User: A glutamate on Prochlorococcus marinus ribosomal protein bL17 sits where two loops of this nanobody meet. How do mutations around that site affect binding?

Target: MRHQLRIPLLSKPADQRKALLRGLTTQLIREGRVTTTKARAKALRNEAERMISLAKDGSLASRRRAIGYIYDKKLVHSLFEKAKERYGDREGGYTRIVRTVSRKGDNAQMAIIELV

Starting nanobody: QVQLVETGGGLVQPGGSLRLSCTASGFDFDEYSMNWVRQAPGKGLEWLSGISVRGVGTYYADSVKGRFTISRDNAKNTLYLQMNSLQPDDTAVYFCAKDSLIGFPFFGQLGDLDYWGQGTQVTVSS

Reply: All structures and binding effects here are computed, not measured. That residue is target Glu31, touched by the binder's CDR2 and CDR3 loops. Numbering runs sequentially along each chain, without an antibody scheme.

User: The first trial changes binder tyrosine 59 to asparagine and leucine 101 to glutamate. Tyr59 hydrogen-bonds to target Gly32's backbone; Leu101 rests against target Ser78, Glu81 and Lys82. Is weaker binding predicted than for the start?

Reply: No, comparable binding is predicted, so the start remains the running best. Asn59 makes no lasting contact, and Glu101 sits near like-charged target Glu81. A new hydrogen bond from binder Ser100 to target Lys82 may compensate.

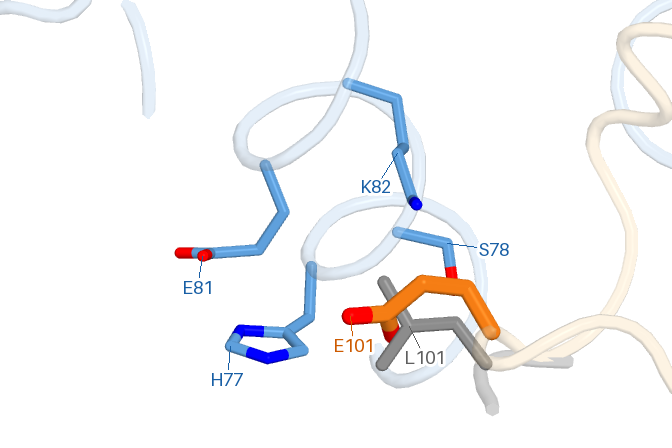
Leucine 101 to glutamate (old side chain gray, new orange) beside target Ser78, Glu81 and Lys82 (blue). Throughout, dashed lines are the polar contacts of just the one model drawn; the text counts only contacts that most of the models share.

User: Consider glycine 103 to isoleucine with phenylalanine 106 to glutamine. Gly103 grazes target Ile29, Arg30, Leu75 and Ser78; Phe106 contacts target Glu85 and Arg86. Does this raise, lower or preserve binding?

Reply: It lowers predicted binding. Ile103 reaches target Arg30, Lys74 and Leu75, and Gln106 meets Lys82, but binder Ile102 loses its hydrogen bond to target Ser78. The added bulk may displace the loop.

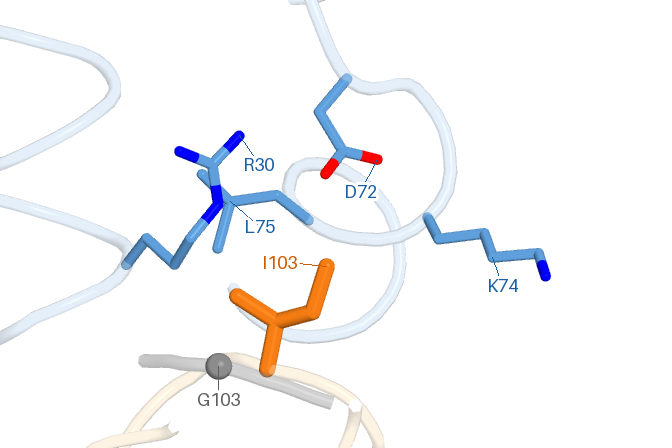
Glycine 103 to isoleucine, with target Arg30, Lys74 and Leu75.

User: Give a verdict on valine 53 to histidine with glycine 57 to tryptophan. Val53 touches target Arg30; Gly57 skims target Glu31 and Arg33. Tighter, looser or the same?

Reply: About the same, as modelled. His53 contacts target Arg30 and Glu31, while Trp57 covers target Arg33, Val34 and Ile112. Binder Ser52 and Arg54 lose hydrogen bonds to target Glu31, perhaps cancelling the gains.

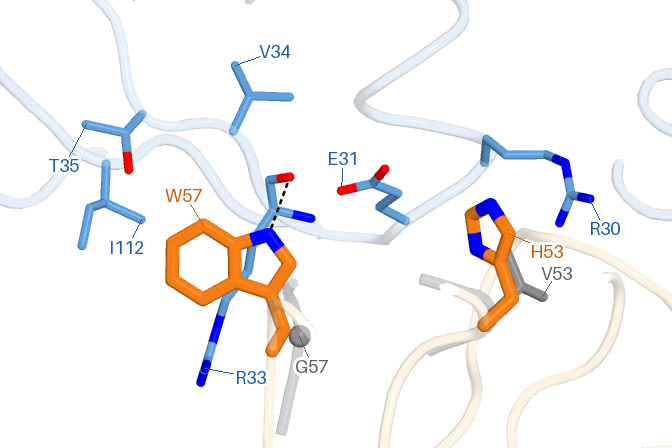
Glycine 57 to tryptophan and valine 53 to histidine, with target Arg30, Glu31 and Arg33.

User: Take tyrosine 59 to aspartate with proline 105 to glutamine. Both originals contact target Gly32; Pro105 also touches target Glu31 and bonds through its backbone to Arg86. Does this variant hold on more tightly?

Reply: Seemingly not; its predicted grip loosens. Asp59 has no stable partner, Gln105 bonds to target Ser78 instead, and binder Phe104 stops leaning on target Ile29. Proline's rigidity may help shape CDR3, though the aspartate could also hurt.

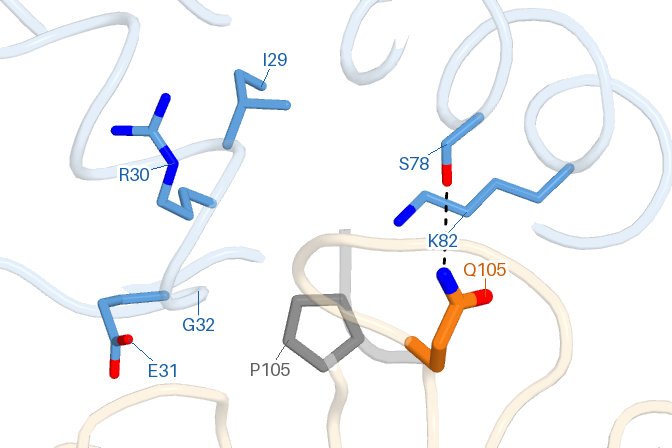
Proline 105 to glutamine, with target Glu31, Gly32 and Ser78.

User: Should I prioritize glycine 103 to asparagine with phenylalanine 104 to glutamate? Beside the lightly touching Gly103, Phe104 nestles among target Ile29, Leu79, Ala83, Tyr87 and Leu115.

Reply: No, deprioritize it; predicted binding falls sharply. No reliable bound arrangement emerges. Burying a charge in that hydrophobic pocket is probably costly, although Asn103 may contribute.

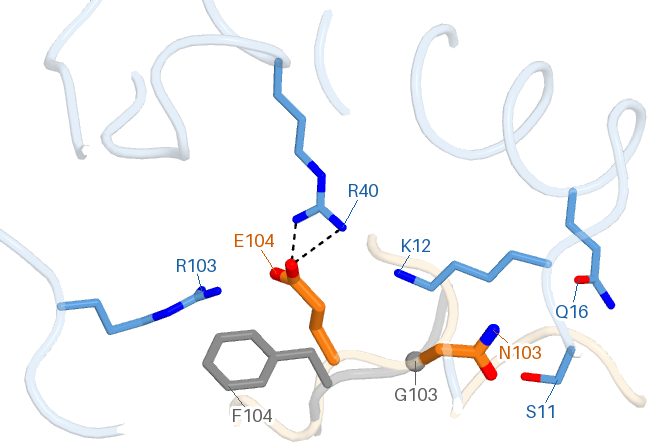
Phenylalanine 104 to glutamate and glycine 103 to asparagine, with the old binder overlaid on the new pose near target Lys12, Gln16 and Arg40.

User: Next come valine 56 to glutamine and isoleucine 102 to arginine. Val56 lies against target Glu31 and Arg33, Ile102 against target Lys74 and Leu75. Is weaker binding expected than for the running best?

Reply: No, similar binding is expected. Gln56 adds a hydrogen bond to target Gln27, while Arg102 brings positive charge near target Lys74. These effects may offset each other.

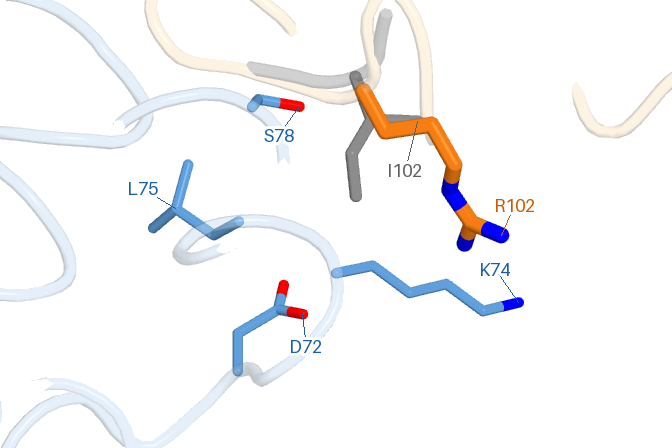
Isoleucine 102 to arginine, with target Lys74, Leu75 and Ser78.

User: Consider valine 53 to tyrosine with tyrosine 59 to leucine, replacing partners of target Arg30 and Gly32. Is binding raised, lowered or preserved?

Reply: Greatly lowered, in the prediction. The binder's placement is uncertain, so contacts cannot explain why. Each position tolerates a different replacement in an earlier trial.

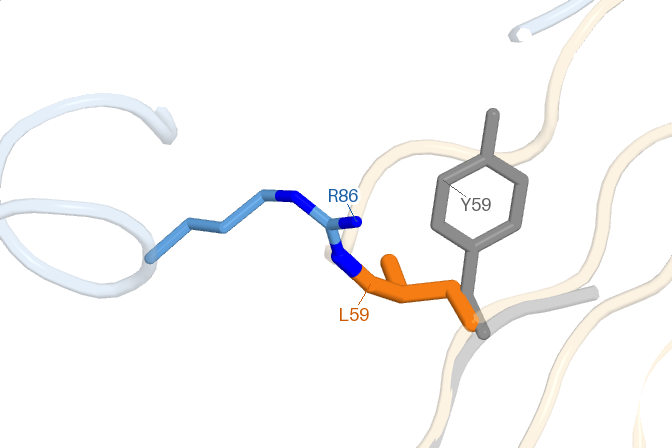
Tyrosine 59 to leucine, with the old binder overlaid on the new pose near target Arg86.

User: Your verdict on arginine 54 to glutamine with isoleucine 102 to valine? Arg54 contacts target Glu31 close to Arg30; Ile102 touches target Lys74, Leu75 and Ser78. Tighter, looser or the same?

Reply: Tighter, as computed, and this becomes the running best. Gln54 keeps the backbone bond to target Glu31, and Val102 keeps the one to target Ser78, though binder Phe104 loses its own backbone bonds. Relieving repulsion with target Arg30 plausibly helps, but neither mutation is tested alone.

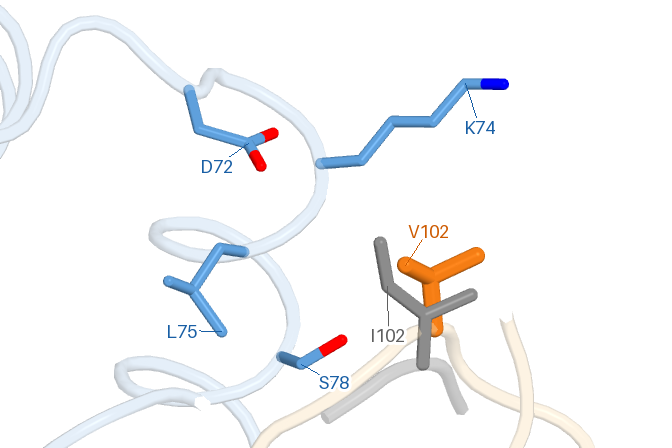
Isoleucine 102 to valine, with target Lys74, Leu75 and Ser78.

User: Now valine 56 to asparagine and valine 102 to glutamine. Val56 touches target Glu31 and Arg33; Val102 leans on target Lys74. Is the hold tighter?

Reply: Seemingly not; the modelled grip loosens. Asn56 and Gln102 add hydrogen bonds to target Glu31 and Lys74, yet binder Leu101, Phe104 and Pro105 each lose some packing. The new bonds, which compete with water, may not repay that loss.

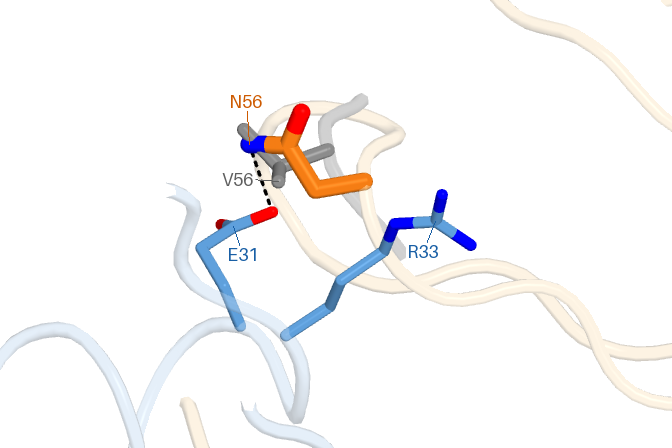
Valine 56 to asparagine, with target Glu31 and Arg33.

User: Should I prioritize glutamine 109 to asparagine with aspartate 112 to arginine? Gln109 touches target Glu85; Asp112 forms a salt bridge with target Lys82.

Reply: No particular reason; predicted binding is about unchanged. Asn109 hydrogen-bonds to target Glu85 and Arg112 pairs with it too, so one salt bridge apparently substitutes for another.

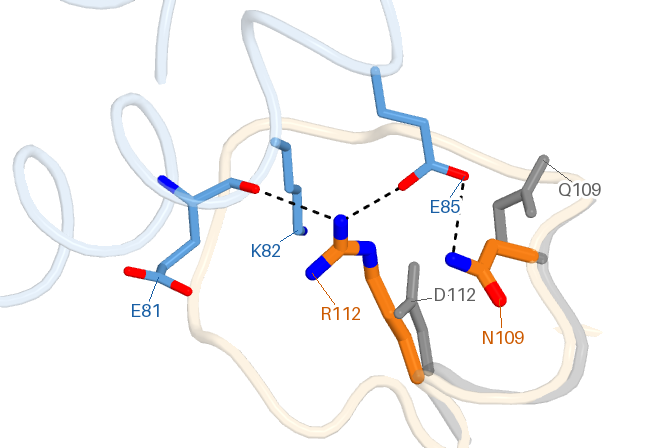
Aspartate 112 to arginine and glutamine 109 to asparagine, with target Glu81, Lys82 and Glu85.

User: Take valine 102 to threonine with phenylalanine 104 to glutamate. Val102 contacts target Lys74 and Ser78; Phe104 sits among target Ile29, Leu79 and Leu115. Is weaker binding expected?

Reply: Yes, much weaker binding is predicted, with no dependable placement. Both trials containing Glu104 fare badly, which suggests the pocket needs a hydrophobic occupant, though neither isolates that mutation.

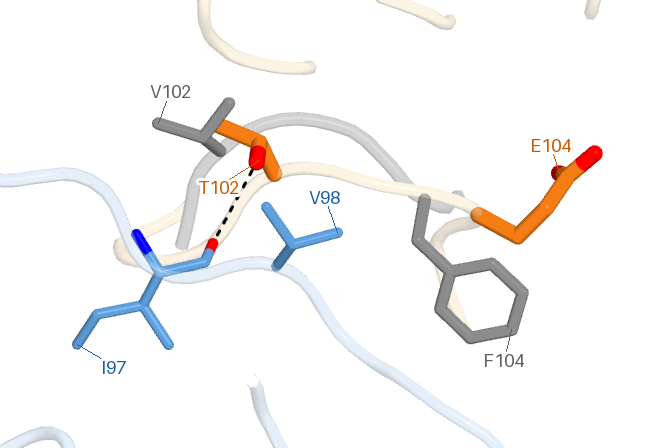
Phenylalanine 104 to glutamate and valine 102 to threonine, with the old binder overlaid on the new pose near target Ile97 and Val98.

User: Consider glycine 57 to alanine with threonine 58 to isoleucine. Gly57 brushes target Glu31; Thr58 now has no consistent contact. Does this raise, lower or preserve binding?

Reply: It raises predicted binding, and both mutations join the running best. Ala57 meets target Arg33, while Ile58 finds no steady partner. Binder Phe104 regains backbone bonds to target Ile29 and Arg30, and the binder's own Glu31 pairs with target Lys74. The mutations may steady CDR2 and so help seat the other loops.

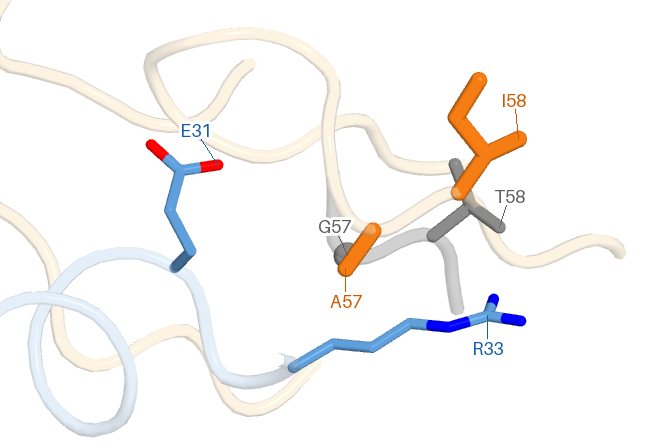
Glycine 57 to alanine and threonine 58 to isoleucine, with target Glu31 and Arg33.

User: Give a verdict on phenylalanine 106 to serine with glutamine 109 to arginine. Phe106 lies against target Arg86; Gln109 currently lacks a stable contact. Tighter, looser or the same?

Reply: Tighter, by prediction, so both carry forward. Ser106 only grazes target Arg86, while Arg109 lies against it despite their like charges. Target Arg86 also gains a salt bridge with binder Asp112 and a hydrogen bond to Phe104's backbone, which may outweigh the repulsion.

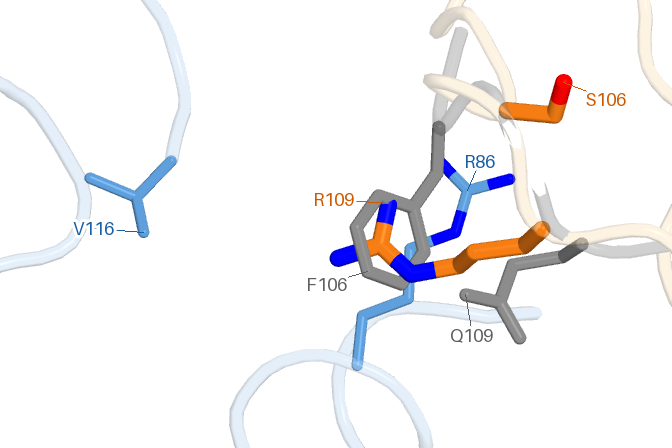
Glutamine 109 to arginine and phenylalanine 106 to serine, with target Arg86 and Val116.

User: Take serine 52 to arginine with valine 102 to serine. Ser52 hydrogen-bonds to target Glu31; Val102 rests on target Lys74. Does this variant hold on more tightly?

Reply: Seemingly not; its predicted grip loosens greatly, leaving no trustworthy pose. Arginine may be too large for serine's place despite complementing the glutamate, and Ser102 may sacrifice useful packing.

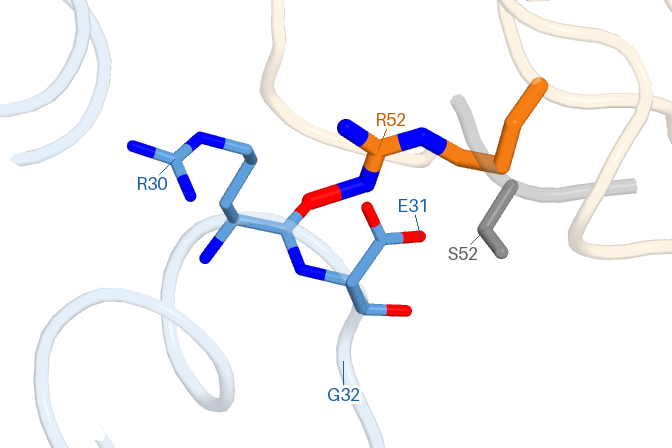
Serine 52 to arginine, with target Arg30, Glu31 and Gly32.

User: Which design is best overall?

Reply: The one carrying Gln54, Ala57, Ile58, Val102, Ser106 and Arg109. It is predicted to bind far better than the start, with a confidently modelled interface.

Final nanobody: QVQLVETGGGLVQPGGSLRLSCTASGFDFDEYSMNWVRQAPGKGLEWLSGISVQGVAIYYADSVKGRFTISRDNAKNTLYLQMNSLQPDDTAVYFCAKDSLVGFPSFGRLGDLDYWGQGTQVTVSS

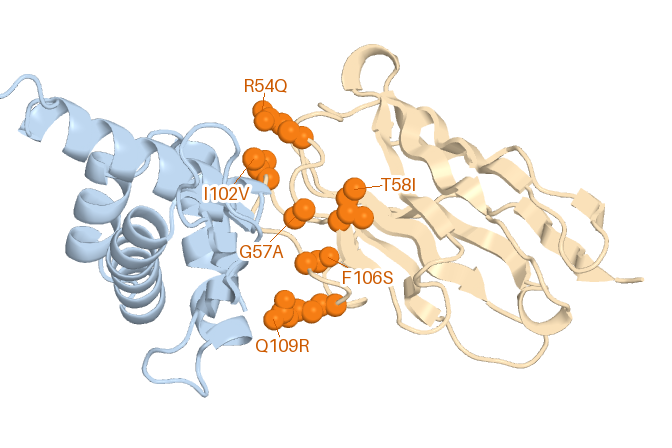
The final complex, target pale blue and binder pale orange, with side chains that differ from the start as orange spheres.

User: What does this target want from a binder?

Reply: In CDR3, the predictions favor aromatic Phe104 in the pocket lined by target Leu79, Tyr87 and Leu115, flanked by binder Gly103 and Pro105. They also favor a compact hydrophobic residue at binder position 102, and Ser106 with Arg109, alongside an acidic Asp112 bridging target Lys82 and Arg86.

In CDR2, they favor surrounding target Glu31 with small, polar Ser52 and backbone bonds from uncharged Gln54 and Val56, while Ala57, accompanied by Ile58, touches target Arg33.

They disfavor glutamate in the pocket, bulk at binder positions 52 and 103, and trading packing for extra hydrogen bonds. Because every trial pairs two mutations, each single-position preference remains an inference.